Interviewer: The target is GrlR, a negative regulator of type III secretion, from Halomonas: MDNGLYAVHFRAAGDEGTGVVAISDGSVNGGDRSHYYQGKLEQNGQETRATLAVSQYNPAYDSIFGSAGNFEVEVSGPSSEKGFELTGSIKGNPSQKVNISGHYLKPLV

The starting binder is an antibody Fv: VH: QVQLVQSGGEVKKPGASVKVSCKASGYTSDNSITSWVRQAPGQGLEWMGWIFIAHGLTKYAQKVQGRVSMTIDTHTSTANMELRSLRSDDTAVYYCAKYIQTPSSPGEGFVIAVWGQGTTVTVSS VL: DVVMTQSPLSLPVTLGQPASISCRSSQSLRSSRSLRRFSWFQQRPGQSPRRLIYKVSTRDSGVPDRFSGSGSGTDFTLKISRVEAEDVGVYYCMQDKDGVMTFGGGTKVEIK

Computed backbone of the complex, before any changes:
């Protein structure tokens, strides 16, 4: 997976939303209008595993993962140099499923 | 388990300021919102604003924007609301309410909601 | 701001009978993922308000199951399946779309 800025699309519990992340050497940092994300990617071939910490900075708006406040997600799935399709759940709440897709936008500066 | 104790009632003249405090005890968390709501005599509830503890972000109701300040002292777990340039129609009971996310229910939002006992502010000349 | 209109303003009820309170918002609470930003509060005589229901239909801890909430969009309902004497008080709906909290005007429930 190339280092760069990625557009991400999240789907959870009948909600969906978008954000932007910077991916650099397996580190993920990004956010949206109400939450920011920090995490790590581990790649094994065309399979990617990720753990993301999601923190609310503005309580005026719901999370794109549902009305969640602060939480972690654990996701895995296929990836390429320019994109990924990951599925998983909120850590500690496996009934709350999440789907995360991403596509490459631009290189980092 | 969470309790909010507010400062005592006050009588003020028009043009003065008032500061109402709200001390939390029991379970506390920085991932929480303290909201301030007032109730004029015989009237309903009117929201004044909130402060998000973890990041210090505030939002104020338009009616009081420019006259109100909300702060938190995390050492003492005490939220403060200051209302300046008081008018007779600011006479009300002022409530603090705290909304808390707990780590035991990730993804459930603010599952604890607790209200203080209220603080009567009377503005009369 | 979103205006919340409650109906009825006064609700005399017979003990043991059901009660229903309506709340209508001036804007839809479905857009911008705002469906979950709707709550019901109870204020008993001489007491502070307390939250009964949040996220439209989720009961707060310690709230009896005779209280239920429902609705979507602009129309919301609080139901009490069997009214008890302790249910006397004023009930308020509230929305916090975009972080701006607005309350309905209240519905006074009393035993007739």
């Amino acid at each position: 997976m190339d280092n760069g800025l990625y557009a991400v699309h999240f789907r959870a519990a009948g909600d969906e939303g978008t954000g932007v992340v910077a991916i650099s050497d397996g580190s993920v940092n990004g956010g949206d209008r109400s939450h920011y994300y920090q995490g790590k990617l581990e790649q094994n071939g065309q399979e990617t595993r990720a753990t993301l910490a999601v923190s609310q900075y503005n309580p005026a708006y719901d999370s794109i993962f549902g009305s969640a406040g602060n939480f972690e997600v654990e996701v895995s799935g296929p990836s390429s140099e320019k994109g990924f399709e990951l599925t998983g759940s909120i850590k500690g709440n496996p009934s709350q499923k999440v789907n995360i897709s991403g596509h490459y936008l631009k290189p980092l500066v | 388990q969470v309790q909010l104790v507010q400062s005592g009632g006050e009588v003020k003249k028009p043009g003065a300021s008032v500061k109402v405090s709200c001390k939390a005890s029991g379970y506390t968390s920085d991932n929480s919102i303290t909201s301030w709501v007032r109730q004029a005599p015989g009237q309903g509830l009117e929201w004044m604003g909130w402060i998000f503890i973890a990041h210090g972000l505030t939002k104020y109701a338009q009616k009081v924007q420019g006259r109100v300040s909300m702060t938190i002292d995390t050492h003492t777990s005490t939220a403060n609301m200051e209302l300046r340039s008081l008018r007779s129609d600011d006479t009300a009971v002022y409530y603090c309410a705290k909304y808390i996310q707990t780590p035991s229910s990730p993804g459930e939002g603010f599952v604890i909601a607790v209200w203080g006992q209220g603080t009567t502010v009377t503005v009369s000349s | 701001d979103v205006v919340m209109t409650q109906s009825p303003l006064s609700l005399p009820v017979t003990l043991g009978q059901p009660a229903s309170i309506s709340c209508r918002s001036s804007q839809s609470l479905r857009s911008s993922r705002s469906l979950r930003r709707f709550s019901w509060f109870q204020q008993r005589p001489g007491q502070s308000p307390r939250r009964l229901i949040y996220k439209v239909s989720t009961r707060d801890s310690g709230v009896p199951d005779r209280f239920s909430g429902s609705g979507s969009g602009t129309d919301f309902t609080l139901k009490i399946s069997r009214v008890e004497a302790e249910d006397v008080g004023v009930y308020y709906c509230m929305q916090d779309k975009d972080g701006v909290m607005t309350f309905g005007g209240g519905t006074k429930v009393e035993i007739k």

Where does it sit?

Designer: Mostly on the target's loop from Tyr57 to Asn70, with the heavy chain around Pro59 and the light chain near acidic Asp15 and Asp62. H: and L: mark heavy and light residues, numbered sequentially along each chain; unprefixed residues are the target's. All structures and binding effects here are computed predictions, not laboratory measurements.

Interviewer: The first candidate changes L:arginine 37 to proline and L:aspartate 96 to glutamate. The arginine grips Pro59 through Tyr61 and salt-bridges Asp62; the aspartate grazes Ala60. What happens?

Designer: It scores far below the baseline, meaning the best design so far, and cannot be placed reliably. Proline probably sacrifices the arginine's bonds, though either mutation could contribute.

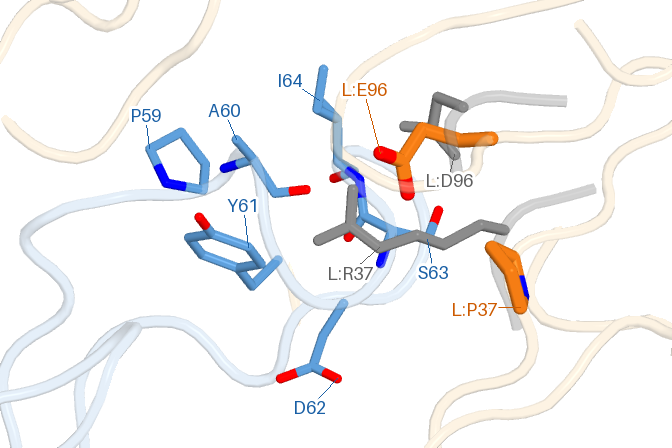
L:arginine 37 to proline and L:aspartate 96 to glutamate near Pro59 through Ile64, with old side chains gray, new ones orange and target residues blue. Throughout, dashed lines are the polar contacts of just the one model drawn; a bond that most other predictions lack is treated as absent in the text.

Interviewer: What about H:glycine 107 to proline, H:phenylalanine 110 to tyrosine and L:arginine 36 to proline? The glycine skims Ala68, Phe71 and Ile90, the phenylalanine Gln56, and the arginine Asp62 and Ser67.

Designer: That scores about level with the baseline, which stays. H:Pro107 meets Ala68 and Phe71, and H:Tyr110 hydrogen-bonds to Gln56, but L:Arg37 leaves Tyr61. Gains and losses may cancel.

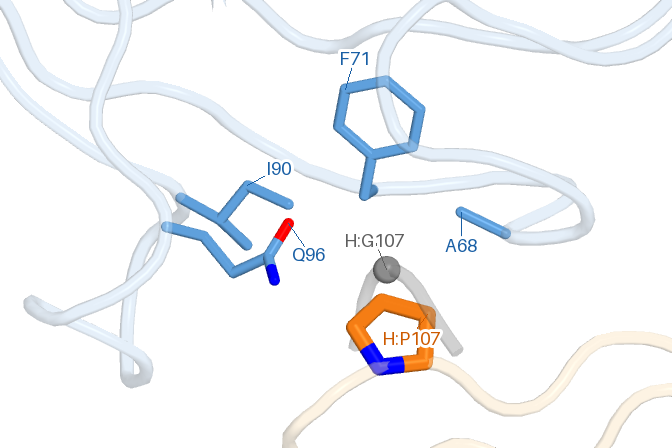
H:glycine 107 to proline beside Ala68, Phe71, Ile90 and Gln96.

Interviewer: And H:leucine 57 to threonine, where the leucine rests against Asn58?

Designer: It scores below the baseline. Threonine bonds to the Tyr57 backbone, but the Asn58 contact goes and L:Arg33 loses Ile64. The polar bond apparently does not repay the lost packing.

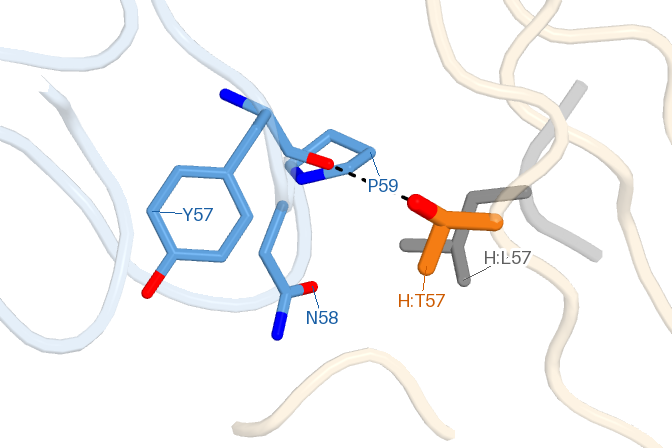
H:leucine 57 to threonine beside Tyr57, Asn58 and Pro59.

Interviewer: Take H:tryptophan 50 to tyrosine, L:aspartate 96 to glutamine and L:glycine 99 to leucine. The tryptophan lies against Pro59; the others brush Ala60.

Designer: Together they score far below the baseline, with no dependable placement. A smaller ring may cover Pro59 poorly, or leucine may crowd Ala60.

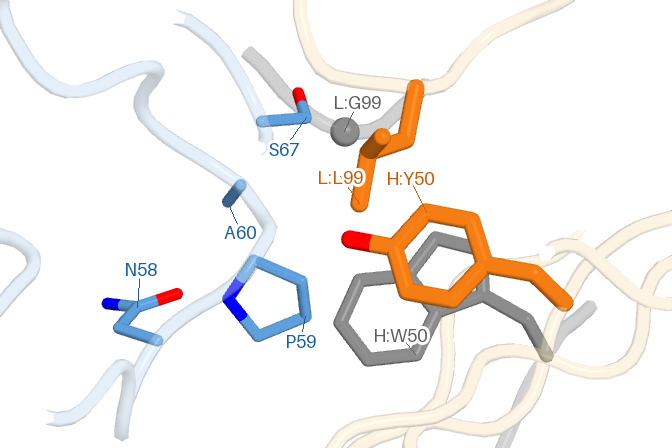
H:tryptophan 50 to tyrosine and L:glycine 99 to leucine near Pro59 and Ala60.

Interviewer: How about H:isoleucine 33 to methionine, L:arginine 33 to histidine and L:arginine 37 to tyrosine? The isoleucine touches Pro59, L:Arg33 reaches Asp15, Glu16, Asp62 and Ile64, and L:Arg37 pairs with Asp62.

Designer: This candidate scores below the baseline. Its position is uncertain, but removing positive charges beside an acidic surface is a plausible cost.

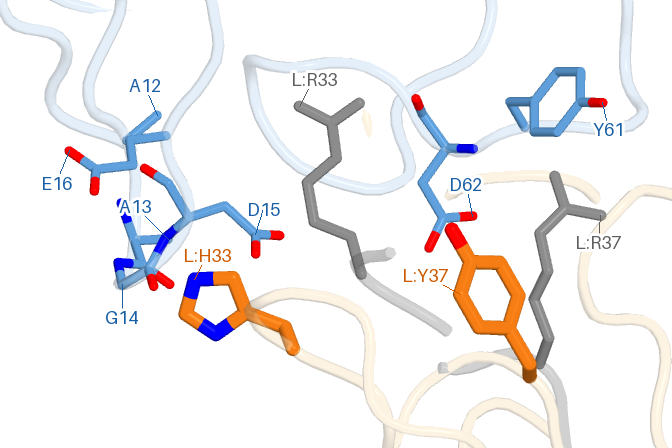
L:arginine 33 to histidine and L:arginine 37 to tyrosine, overlaid on the earlier pose near Asp15, Glu16 and Asp62.

Interviewer: What of H:asparagine 31 to tyrosine with L:methionine 101 to leucine? The asparagine just reaches Asn70; the methionine has no lasting target contact.

Designer: The pair scores below the baseline and yields no trustworthy arrangement. Such sparse starting contacts do not explain why.

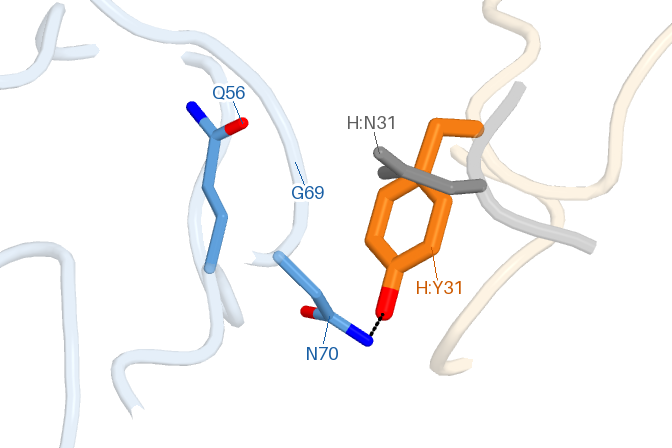
H:asparagine 31 to tyrosine near Gln56, Gly69 and Asn70.

Interviewer: Consider H:phenylalanine 52 to leucine and H:phenylalanine 110 to glutamate. The former ring nestles against Gln56, Tyr57 and Pro59; the latter grazes Gln56.

Designer: They score below the baseline, with the geometry unresolved. Lost aromatic surface or added negative charge could be responsible.

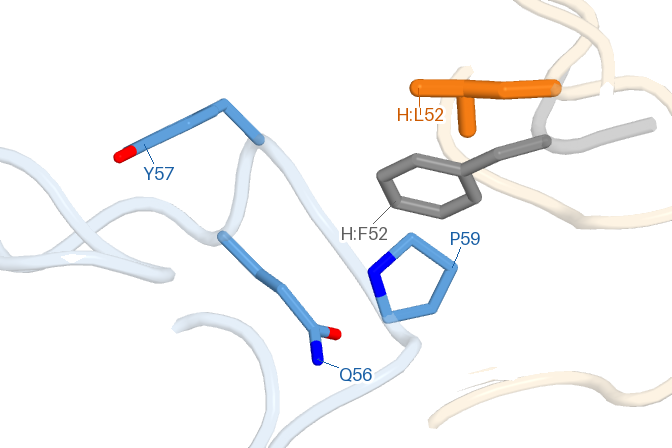
H:phenylalanine 52 to leucine, overlaid on the earlier pose beside Gln56, Tyr57 and Pro59.

Interviewer: And H:phenylalanine 52 to alanine alone, at that same patch?

Designer: It scores far below the baseline, and the antibody finds no convincing position. A methyl group presumably cannot fill the ring's space against Gln56, Tyr57 and Pro59.

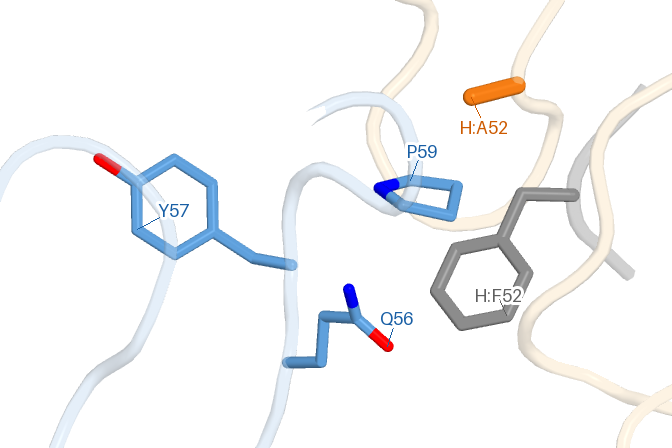
H:phenylalanine 52 to alanine beside Gln56, Tyr57 and Pro59.

Interviewer: What about H:glycine 107 to phenylalanine with L:arginine 33 to lysine? The glycine hardly reaches the Phe71 patch, while the arginine spans Asp15, Glu16, Asp62 and Ile64.

Designer: This scores above the baseline, and both mutations carry forward. H:Phe107 settles against Phe65, Ala68, Phe71 and Ile90, whereas L:Lys33 only brushes Asp15. H:Pro106 gains a backbone bond with Gly69 and H:Phe110 reaches Pro59, though H:Gln101 loses its bond to Asn70. Burying the hydrophobic patch is the likely benefit, but the mutations are not separated.

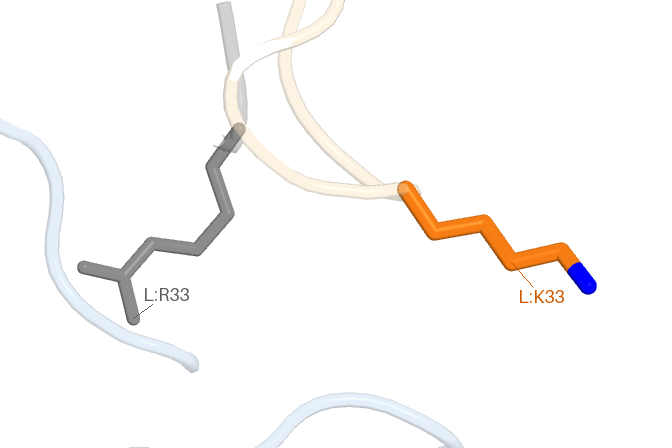
L:arginine 33 to lysine, with the old binder overlaid on the new pose and no target residue close enough to draw.

Interviewer: Now take H:phenylalanine 52 to tyrosine, H:phenylalanine 110 to glutamine and L:arginine 37 to lysine. Both rings touch Pro59, and the arginine bonds to Asp62 and the loop backbone.

Designer: The candidate scores far below the baseline and lacks a reliable pose. Added polarity may not suit Pro59, and lysine keeps the charge without arginine's spread of hydrogen-bond donors.

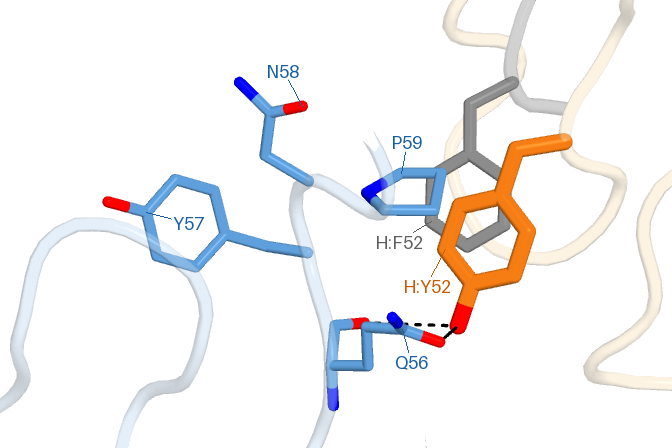
H:phenylalanine 52 to tyrosine beside Gln56 through Pro59.

Interviewer: How do H:serine 105 to asparagine, L:serine 32 to arginine and L:aspartate 98 to glutamate fare? H:Ser105 has no stable contact, L:Ser32 hydrogen-bonds to Asp15, and L:Asp98 touches Tyr61.

Designer: They score above the baseline, and all are kept. L:Arg32 salt-bridges Asp15, bonds to the Glu16 backbone and lies along Asp62 through Ile64, despite the target's Arg33 nearby. L:Ser31 gains a bond to Asp62, and L:Lys33 one to Gly14. L:Glu98 still touches Tyr61 and H:Asn105 stays free, so the arginine's reach and charge seem the likeliest explanation, without being isolated.

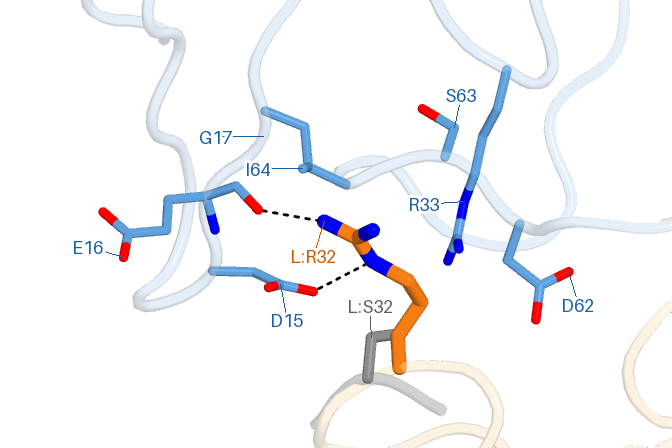
L:serine 32 to arginine among the target's Asp15, Glu16, Arg33 and Asp62 through Ile64.

Interviewer: What about H:histidine 55 to tyrosine, H:leucine 57 to isoleucine and L:threonine 58 to asparagine? The histidine touches Tyr36 and Tyr57 and bonds to the Gln56 backbone, the leucine meets Asn58, and the threonine has no regular partner.

Designer: That scores far below the baseline. H:Tyr55 bonds to Tyr36 and H:Ile57 shifts to Tyr57, while H:Phe52 loses Gln56, H:Pro106 loses Gly69 and H:Phe107 loses Ala68. The new shapes may nudge the wider interface out of register.

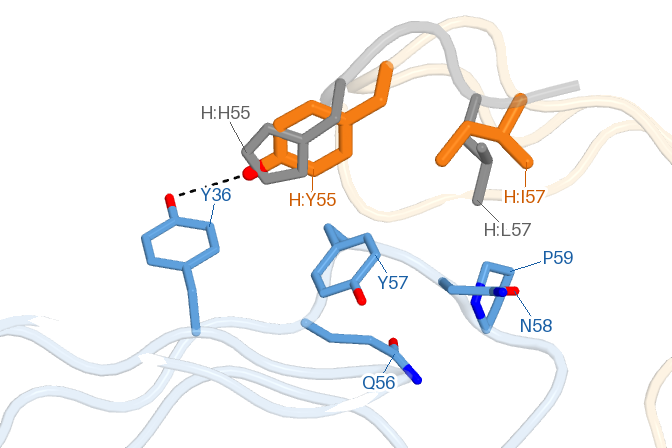
H:histidine 55 to tyrosine and H:leucine 57 to isoleucine near Tyr36 and Gln56 through Pro59.

Interviewer: And H:tryptophan 50 to methionine with H:phenylalanine 52 to histidine? Both original rings press on Pro59.

Designer: The pair scores far below the baseline, leaving the placement in doubt. The proline probably prefers broad, nonpolar rings to flexible or polar replacements.

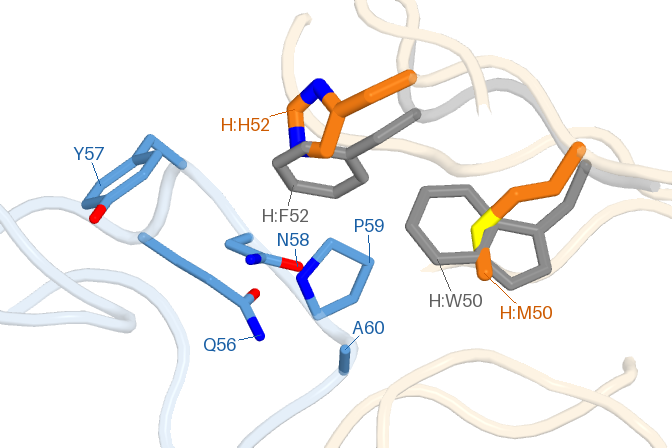
H:phenylalanine 52 to histidine and H:tryptophan 50 to methionine, overlaid on the earlier pose near Gln56 through Ala60.

Interviewer: Consider H:glutamate 108 to threonine, L:arginine 32 to serine and L:glutamate 98 to aspartate. The old residues respectively graze Ser67, link Asp15 to the Asp62 stretch, and touch Tyr61.

Designer: This partial reversal scores far below the baseline. L:Asp98 retains Tyr61, but L:Ser32 and H:Thr108 hold nothing consistently. L:Ser31 and L:Lys33 lose their bonds, as does H:Gly109 with Ser67. That fits an important role for the arginine, although the heavy-chain mutation may also hurt.

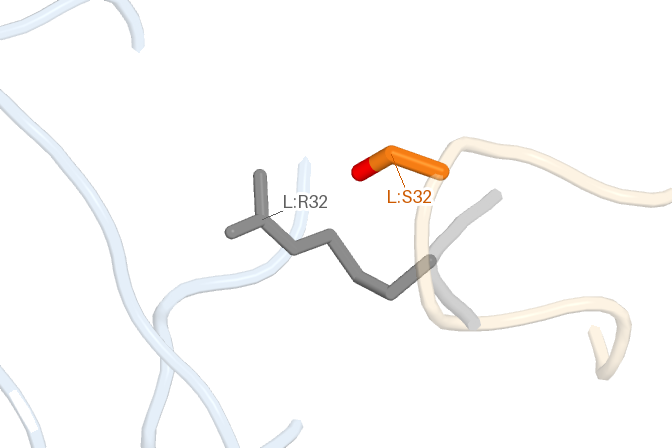
L:arginine 32 to serine, with the old binder overlaid on the new pose and no target residue within drawing range.

Interviewer: What does H:isoleucine 53 to glycine do? The isoleucine makes no persistent target contact.

Designer: It scores above the baseline and is kept. Glycine makes no such contact either; H:Asn31 gains a bond to Asn70, while H:His55 releases Tyr36 and Gln56. Added flexibility might let the loop settle, but the contacts do not clearly explain the gain.

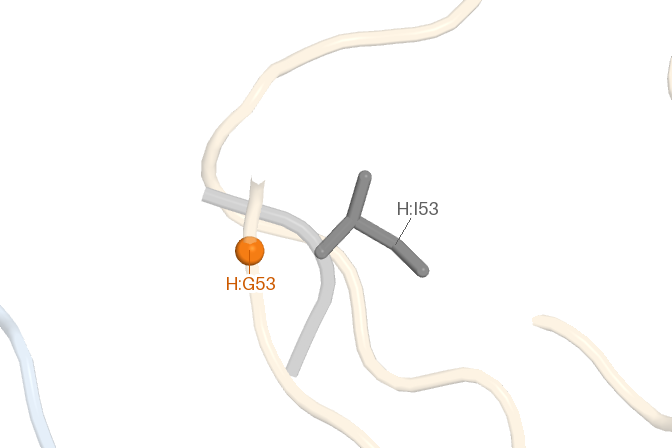
H:isoleucine 53 to glycine, with no target residue near enough to show.

Interviewer: On this baseline, what about repeating H:histidine 55 to tyrosine, H:leucine 57 to isoleucine and L:threonine 58 to asparagine? Only the leucine now has a firm contact, with Asn58.

Designer: Again the combination scores far below the baseline. H:Tyr55 engages Tyr36 and Tyr57, H:Ile57 touches Tyr57 and Asn58, and L:Arg32 adds a salt bridge to Glu16. However, heavy-chain bonds to Ser67, Gly69 and Asn70 disappear. Local gains seem to cost the grip farther along the loop.

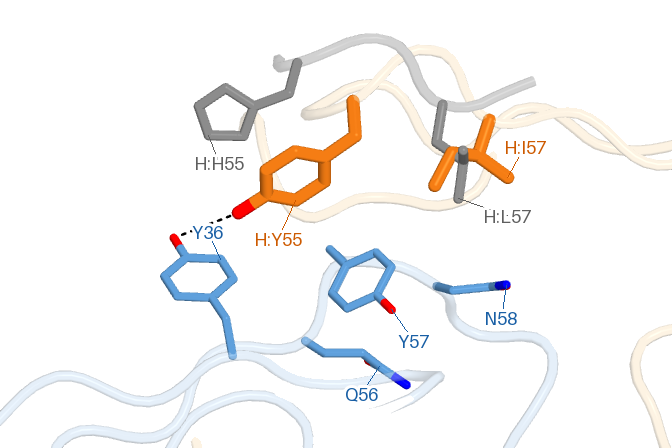
H:histidine 55 to tyrosine and H:leucine 57 to isoleucine beside Tyr36 and Gln56 through Asn58.

Interviewer: And H:phenylalanine 52 to methionine, H:proline 106 to alanine and L:glutamate 98 to glutamine? The ring covers Gln56, Tyr57 and Pro59, the proline's backbone bonds to Gly69, and the glutamate touches Tyr61.

Designer: They score far below the baseline, with no settled pose. Losing the ring is a plausible cause, perhaps compounded by a looser loop without proline.

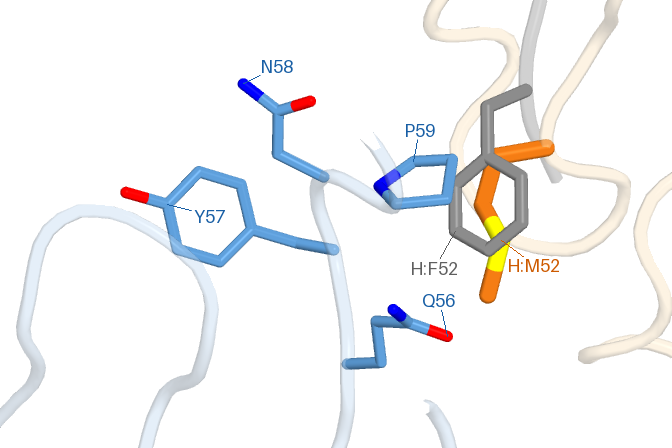
H:phenylalanine 52 to methionine beside Gln56 through Pro59.

Interviewer: Which design comes out best?

Designer: The one carrying H:Gly53, H:Asn105, H:Phe107, L:Arg32, L:Lys33 and L:Glu98. It scores far above the start and has a confidently predicted interface: VH: QVQLVQSGGEVKKPGASVKVSCKASGYTSDNSITSWVRQAPGQGLEWMGWIFGAHGLTKYAQKVQGRVSMTIDTHTSTANMELRSLRSDDTAVYYCAKYIQTPSNPFEGFVIAVWGQGTTVTVSS VL: DVVMTQSPLSLPVTLGQPASISCRSSQSLRSRKSLRRFSWFQQRPGQSPRRLIYKVSTRDSGVPDRFSGSGSGTDFTLKISRVEAEDVGVYYCMQDKEGVMTFGGGTKVEIK

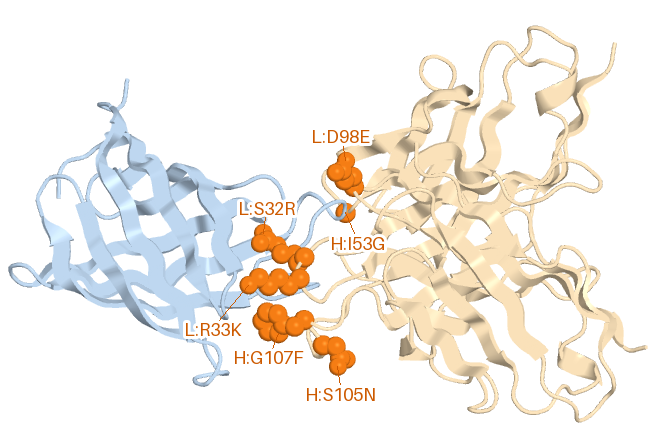
The final complex, with the target pale blue, the binder pale orange and side chains that differ from the start as orange spheres.

Interviewer: So what does this target want from a binder?

Designer: The predictions favor a nonpolar cradle for Pro59, built from H:Ile33, H:Trp50, H:Phe52 and H:Phe110, with H:Leu57 against Asn58. They also favor a large hydrophobic ring at H:107 over Phe65, Ala68, Phe71 and Ile90, and arginines at L:32 and L:37 that pair with Asp15 and Asp62 while bonding to backbone. Single mutations support H:Phe52, H:Leu57 and glycine at H:53; the other preferences are inferred from combinations.

For predicted binding, avoid shrinking the rings around Pro59 or making them polar, replacing those arginines, or pairing tyrosine at H:55 with isoleucine at H:57. Extra contacts appear a poor trade when they cost the hydrogen bonds along Ser67 through Asn70.